Target, a putative restriction endonuclease domain-containing protein from Anaerolineae: MVSQTRAITAEEFDRFVVQPQNMNRNFELVAGEIVEKMVSNSRSSIIALWIMSRVAVFVDEHDLGWTSGADGGYMVSGERYIPDGAFLSKARYSAMPTEAYTSVAPDLALEVLSPTDEDEVIRVKISNYLAAGTMVWVVDPGKRVEVHRMGQPVKILLADDTLDGEAVLPGFRLSAQAILSK

Starting minibinder, 74 residues: GIMKYKLIKSNDPNAKAELYLEGGRLYLWLETEDGESAIFVAEDEDNIYAKMDEIEVTVEFMGKEYDLTFERIR

Here is the predicted structure of the unmutated complex.
């Protein structure tokens, strides 16, 4: 096995994912490494869908843009991510995205942690999301919800708190207890 | 994988931080009296940071400048 010491470029990644053997598989480019996105645990998937179903209804009712589930890809600060959910505003992208990896970062990304996620990896992803202007919701199941925004301290939400859409989803609110009780 | 660095010097004694080098990029996790944040610091052009045992980083957070020195963790 040949060891790779050099980071994979976005261009190399883009060529990799269109190869015939790879076209029906989901990959991320994270911190210069090609990572295949595997089936998540059921708890994380249930939480992500519960949150994103409410976001999607809100987005549709207010004609704000597009939402995607756990297999929608985005170009983020030169990397390629597939968040557990995302919101892309019409203000940021004026037409329905049709690409495997949308060419702009989403306005909002949802990441629901699994027990095997490493802090370093999630922090790298958060850094790149924020640099691209993306607000990030991180859910640590049963423990807390984090709201990350560029240039601001992370907001930690516990059971008595409310998840607020802020300027990204004006008027959107969701009980943190409802998220954390799952 | 990820190269990690520990904070050995700071212009703010209350600051805590971790520095990561991965995929040709330098990333900072910063904890201050004003809160915590994940920050993208820089591209590691020509793998310069990857060869250094000590890295100096300057970042702005909440209107305050942080001058931080990190040492590679073995």
């Amino acid at each position: 096995m040949v060891s790779q010491t050099r980071a994979i470029t976005a261009e190399e990644f883009d060529r990799f994912v269109v190869q015939p053997q790879n076209m029906n598989r989901n990959f991320e480019l994270v911190a210069g490494e090609i990572v295949e996105k595997m089936v998540s645990n059921s708890r994380s998937s249930i939480i992500a869908l519960w949150i994103m179903s409410r976001v999607a209804v809100f987005v549709d009712e207010h004609d704000l843009g597009w939402t995607s589930g756990a297999d929608g890809g985005y170009m983020v600060s030169g990397e390629r991510y597939i968040p557990d959910g995302a919101f892309l505003s019409k203000a940021r992208y004026s037409a329905m995205p049709t690409e495997a990896y949308t060419s702009v970062a989403p306005d909002l990304a949802l990441e629901v942690l699994s027990p095997t996620d490493e802090d370093e990896v999630i922090r790298v992803k958060i850094s790149n999301y924020l640099a691209a202007g993306t607000m990030v919701w991180v859910v640590d199941p049963g423990k807390r919800v984090e709201v990350h925004r560029m240039g601001q301290p992370v907001k930690i939400l516990l059971a008595d708190d409310t998840l607020d859409g802020e300027a990204v989803l004006p008027g959107f609110r969701l009980s943190a207890q409802a998220i954390l009780s799952k | 994988g990820i190269m990690k660095y520990k904070l050995i010097k700071s212009n703010d004694p209350n600051a805590k931080a971790e520095l990561y080098l991965e995929g040709g990029r330098l990333y900072l996790w910063l904890e201050t009296e004003d809160g915590e944040s994940a920050i993208f610091v820089a591209e590691d052009e020509d793998n310069i940071y990857a060869k250094m045992d000590e890295i100096e980083v300057t970042v702005e957070f909440m209107g305050k400048e942080y001058d931080l020195t990190f040492e590679r963790i073995r």

The site centered on a helical stretch of the target from Glu120 to Ala131, flanked by loops carrying Ala31, Ser77 and Gly151 to Val154. The binder faced it mainly with its strands, setting Lys4 and Glu18 against target Glu120 and Arg123, and Tyr27 against target Val124, Ser127 and Asn128. All structures and binding outcomes here were computed, and none was measured experimentally.

The first trial evaluated Ser37→Leu, and this binder was predicted to bind far more weakly than the starting design, which remained the parent sequence. Ser37, on strand 4, had only grazed target Gln152. With leucine, the complex could not be modelled reliably, a change that so marginal a contact did not explain.

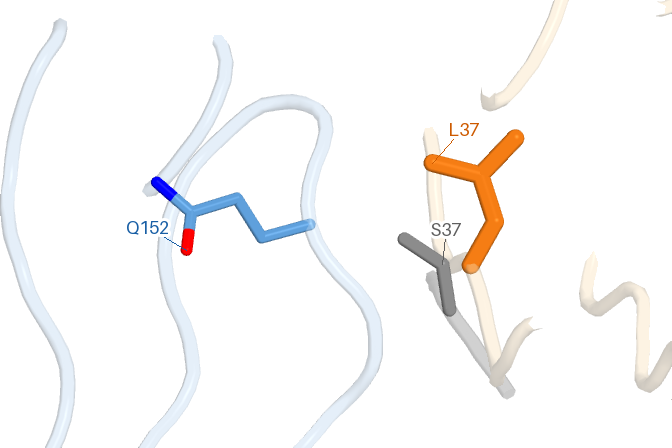
Ser37→Leu near target Gln152, with the variant laid onto the earlier pose and, as in all close-ups, the old side chain gray, the new one orange and target residues blue. In every panel, a dashed line is a polar contact in that particular model; the text goes by what most predictions agree on, which may be fewer bonds.

The predicted binding call for Ala38→Asn was a large loss. Ala38, also on strand 4, had rested against target Ile126 and Ser127, whereas the variant found no dependable placement. A larger, polar amide may have been a poor match for a close contact with isoleucine.

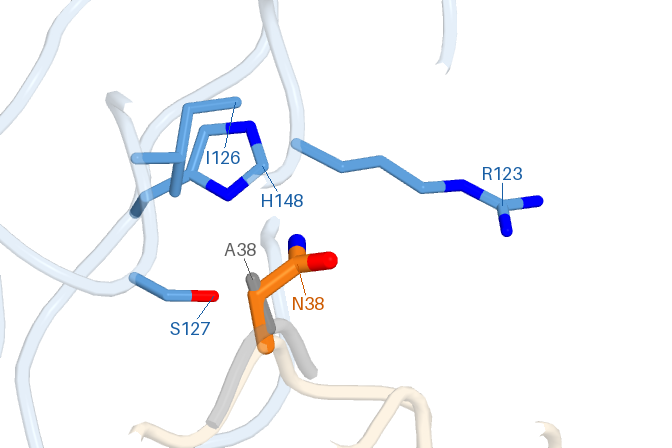
Ala38→Asn with target Arg123, Ile126, Ser127 and His148.

With Glu22→Arg, the modelled interaction was greatly reinforced. On strand 2, Glu22 had lain against target Ala31 with its negative charge close to target Glu33. Arginine kept the Ala31 contact and formed a salt bridge with Glu33, so the gain probably came from turning repulsion into attraction. Binder Arg25 also gained a hydrogen bond to target Asn128, while Ile2, Tyr20 and Trp29 lost some packing. This variant became the parent sequence.

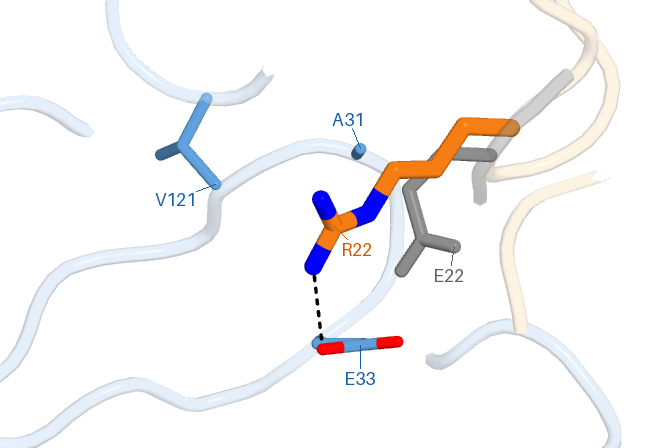
Glu22→Arg with target Ala31, Glu33 and Val121.

The Ser37→Leu mutation, repeated in the new parent sequence, was predicted to leave the binder far less able to bind the target. This time leucine could be seen skimming target Gln152, just as serine had. The contacts again offered no explanation, and serine was retained.

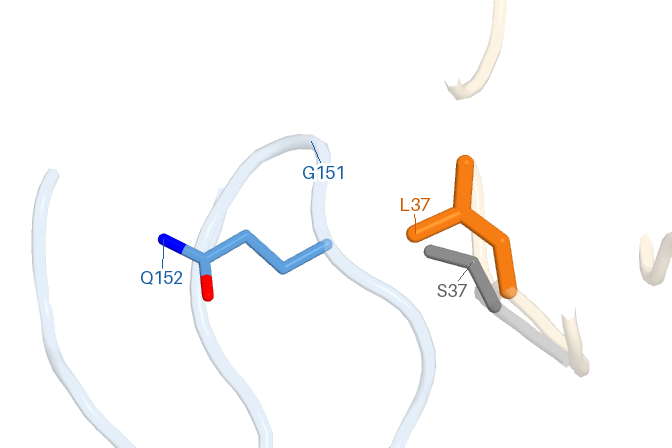
Ser37→Leu with target Gly151 and Gln152.

The next trial evaluated Arg25→Lys, which was computed to bind more weakly than the parent sequence. From strand 3, Arg25 had hydrogen-bonded to both the backbone of target Ser77 and Asn128. Lysine preserved the charge and the Ser77 bond but lost Asn128, suggesting that arginine's broad guanidinium group was needed to span these partners.

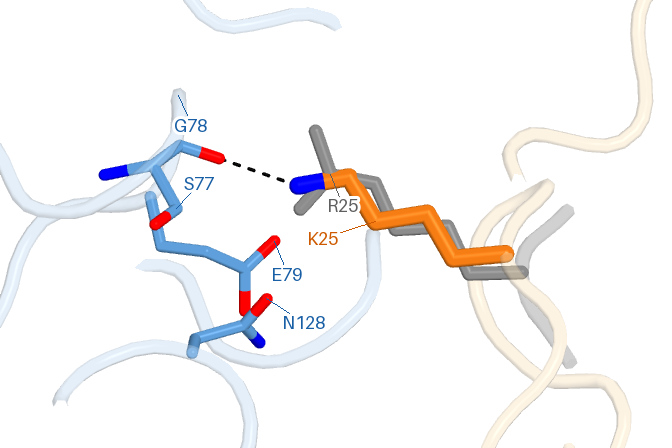
Arg25→Lys with target Ser77, Gly78, Glu79 and Asn128.

For Ala38→Gly, the computed binding call was a loss. Without the methyl group, packing against target Ile126 and Ser127 gave way to faint contact with Ser127 and Leu130. Binder Glu36 gained packing against target Val154, but the Tyr20 contact with target Glu120 and the Arg25 bond to Asn128 disappeared. Glycine probably left space unfilled and may have loosened the strand.

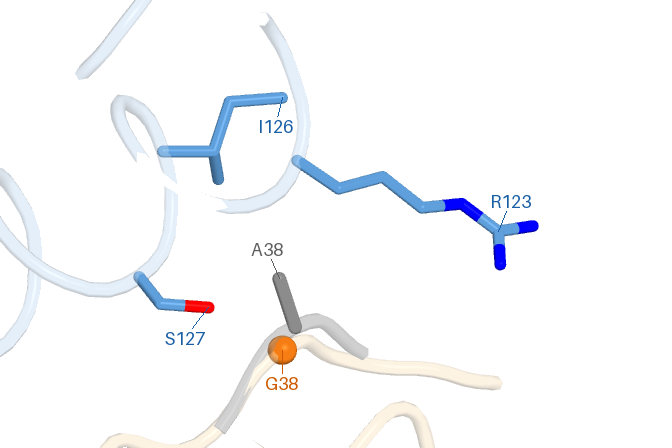
Ala38→Gly with target Arg123, Ile126 and Ser127.

Owing to Trp29→Met, the predicted interaction was severely undermined. Trp29, on strand 3, had lain against target Arg123, which methionine scarcely reached. A broad aromatic ring suits arginine's long chain and flat charged tip, and a thin, flexible side chain apparently could not replace it. New packing between binder Glu36 and target Val154 did not compensate.

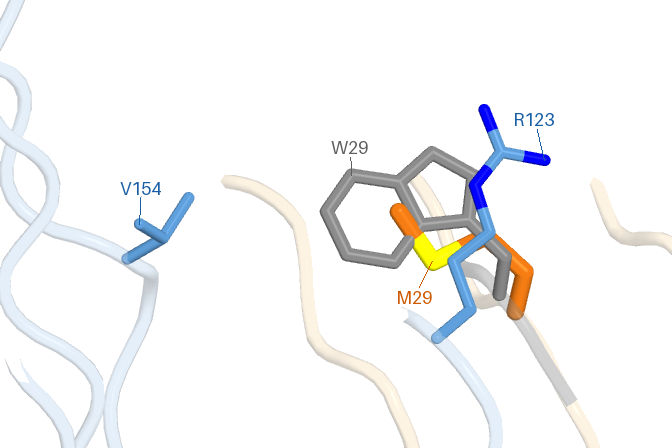
Trp29→Met with target Arg123 and Val154.

The Phe61→Leu variant was expected to be better able to bind the target. Phe61, on strand 5, had covered target Gly151, Gln152 and Pro153, while leucine kept only Gly151. Neighboring binder Met62, however, gained a backbone-to-backbone hydrogen bond with Gly151 and packing against Gln152. The smaller side chain may have let the two backbones approach, outweighing the lost packing, which included binder Tyr20 against Glu120 and Ala38 against Ser127. Leu61 joined Arg22 in the parent sequence.

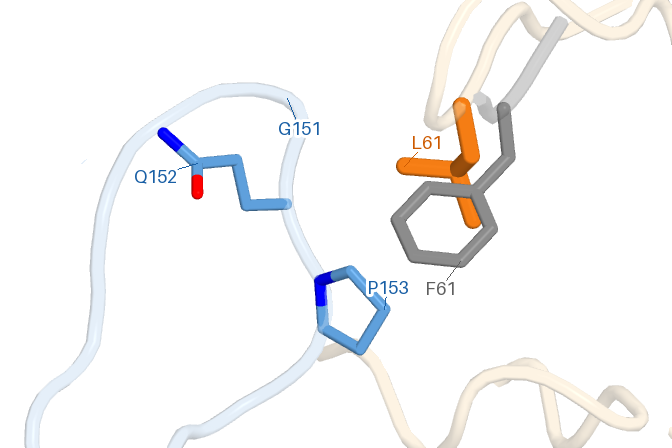
Phe61→Leu with target Gly151, Gln152 and Pro153.

On evaluation, the Met62→Val binder was predicted to bind far more weakly than the parent sequence. The loop residue Met62 had bonded to the backbone of target Gly151 and lain along Gln152 and Pro153. With valine, no reliable complex emerged. Its short, branched side chain may have lacked the reach for that packing or disfavored the required backbone shape.

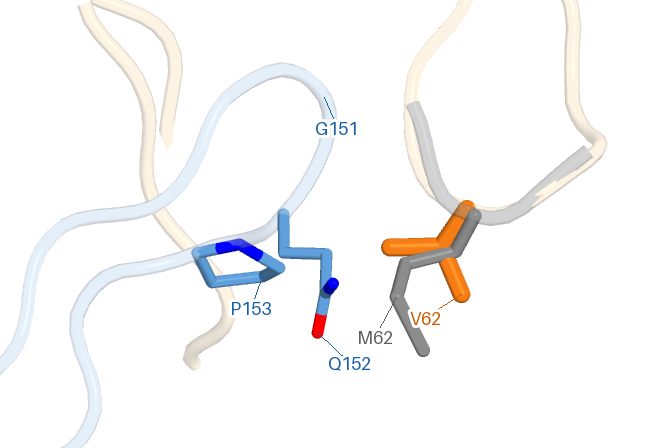
Met62→Val with target Gly151, Gln152 and Pro153, the variant laid onto the earlier pose.

The predicted call for Asn47→Asp was a large loss of binding. Asn47 sat in a binder loop and made no consistent contact with the target, yet adding a negative charge there left the binder's placement uncertain. The interface contacts did not account for this result.

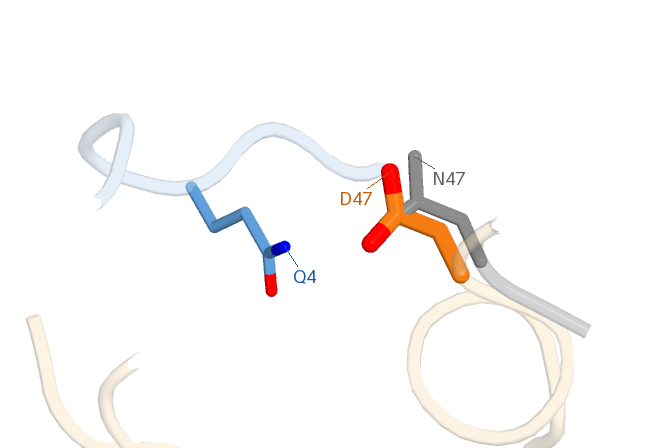
Asn47→Asp with target Gln4.

With Gly35→Ile, the computed interaction was heavily undermined. Gly35, in a loop, had only brushed target Pro153, and the variant gave no trustworthy model of the complex. Glycine permits backbone angles that isoleucine resists, so the mutation may have distorted the loop just before binder Glu36, which hydrogen-bonded backbone to backbone with target Val154.

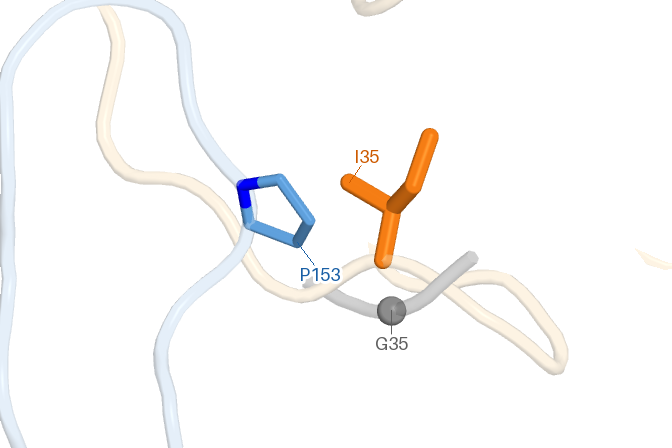
Gly35→Ile near target Pro153.

The Asp34→Glu variant was predicted to be about as able to bind the target as the parent sequence. Both acidic residues made only glancing contact with target Pro153, and this loop position seemed to have room for the extra length. Binder Leu61 gained packing against Pro153 without evident benefit, and Asp34 was kept.

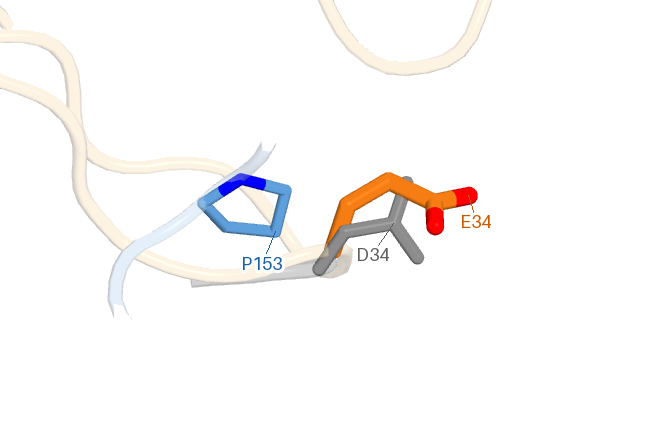
Asp34→Glu near target Pro153.

A further trial evaluated Tyr20→Gln, and this binder was predicted to bind more strongly than the parent sequence. Tyr20, on strand 2, had by then been resting against target Val124. Glutamine exchanged that contact for a hydrogen bond to target Glu120, suggesting that an amide donor suited this charged end of the helix better than the aromatic ring did. The gain came even though binder Arg22 lost its salt bridge with target Glu33. Gln20 was carried forward, and in the new parent sequence Arg22 paired with Glu120.

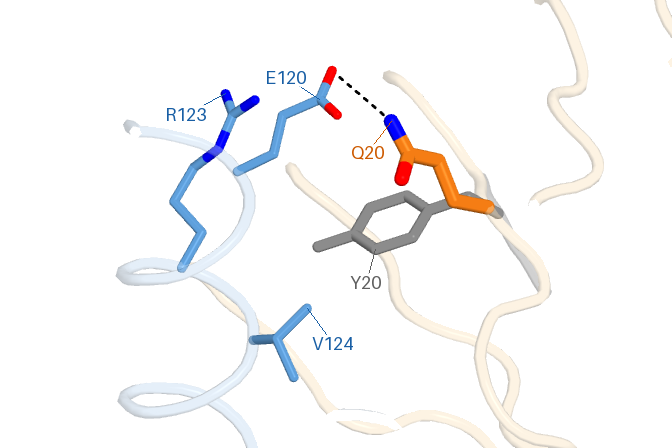
Tyr20→Gln with target Glu120, Arg123 and Val124.

The computed binding call for Phe40→Leu was essentially no change. On strand 4, leucine sat against target Ser127 and Ala131 as phenylalanine had, implying that this patch did not require an aromatic ring. Phe40 remained in the parent sequence.

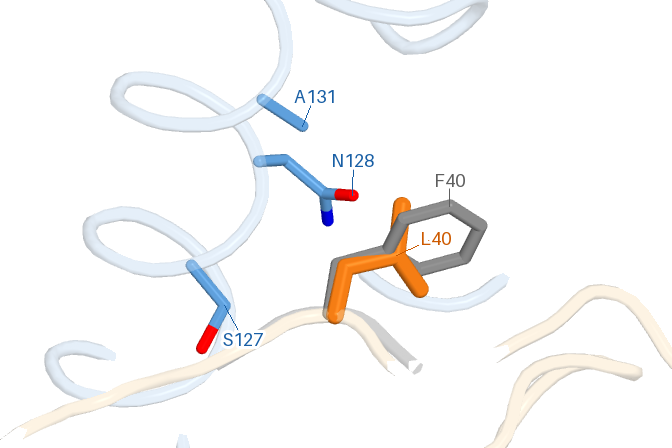
Phe40→Leu with target Ser127, Asn128 and Ala131.

Due to Gly23→Lys, the modelled interaction was greatly undermined. The loop residue Gly23 had been in light contact with target Ala7, Ala31 and Gly32. Lysine hydrogen-bonded to the backbone of target Gly78, and the binder shifted. Arg22 lost its salt bridge to target Glu120, and Arg25 lost its bonds to the Ser77 backbone and Asn128. New contacts formed, linking binder Ile2 to Ala31, Arg22 to Ser127 and Arg25 to Ser77 in a different way, but apparently did not make up the difference. The original arrangement may have had no room for a long side chain.

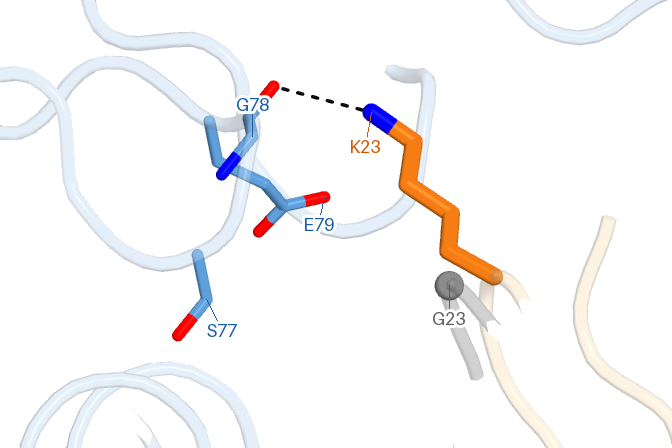
Gly23→Lys with target Ser77, Gly78 and Glu79, the old binder laid onto the new pose.

The Ala38→Thr variant was expected to be less able to bind the target. Alanine had nestled against target Ile126, whereas threonine leaned on Arg123 instead. Taken with the asparagine and glycine results, this suggested a space best filled by a lone methyl group, and Ala38 was retained.

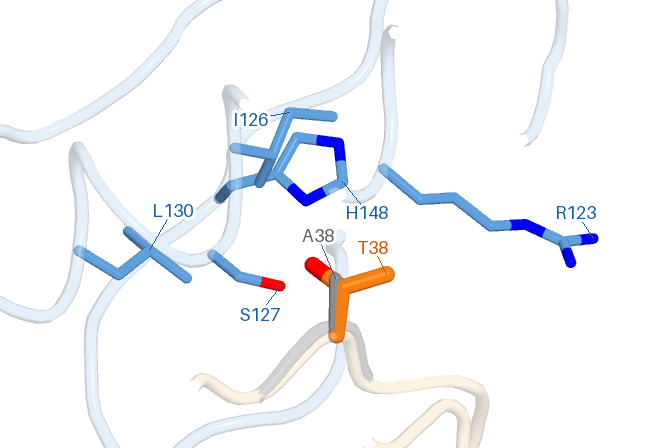
Ala38→Thr with target Arg123, Ile126, Ser127, Leu130 and His148.

The best design overall combined Glu22→Arg, Phe61→Leu and Tyr20→Gln. It was predicted to bind far more strongly than the starting design, with a confidently modelled interface.

Final sequence: GIMKYKLIKSNDPNAKAELQLRGGRLYLWLETEDGESAIFVAEDEDNIYAKMDEIEVTVELMGKEYDLTFERIR

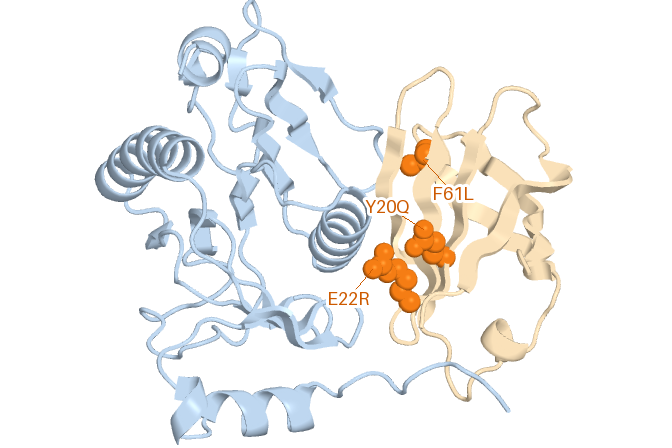
The whole final complex, with the target pale blue, the binder pale orange and the side chains that differ from the start as orange spheres.

For this target, the predictions favored matching the charged end of the helix with binder Lys4, Gln20 and Arg22 around target Glu120, and binder Glu18 and the broad ring of Trp29 at target Arg123. Further along, they favored arginine at binder position 25 to link target Ser77 and Asn128, alanine at 38 against Ile126, and either phenylalanine or leucine at 40 against Ser127 and Ala131. At the target's Gly151 to Val154 loop, they favored leucine at binder position 61 and methionine at 62, with backbone hydrogen bonds from Met62 and Glu36. Binder Tyr27 and the backbone of Ile39 also held the helix, although, like Lys4, Glu18 and Glu36, they were never varied.

The predictions argued against an acidic residue at binder position 22, lysine at 25, slimmer or shorter replacements for Trp29 and Met62, and any tested substitute for Ala38. They also disfavored large side chains in place of Gly23, Gly35 or Ser37, and aspartate at 47, all positions that proved sensitive despite having little or no contact with the target when mutated.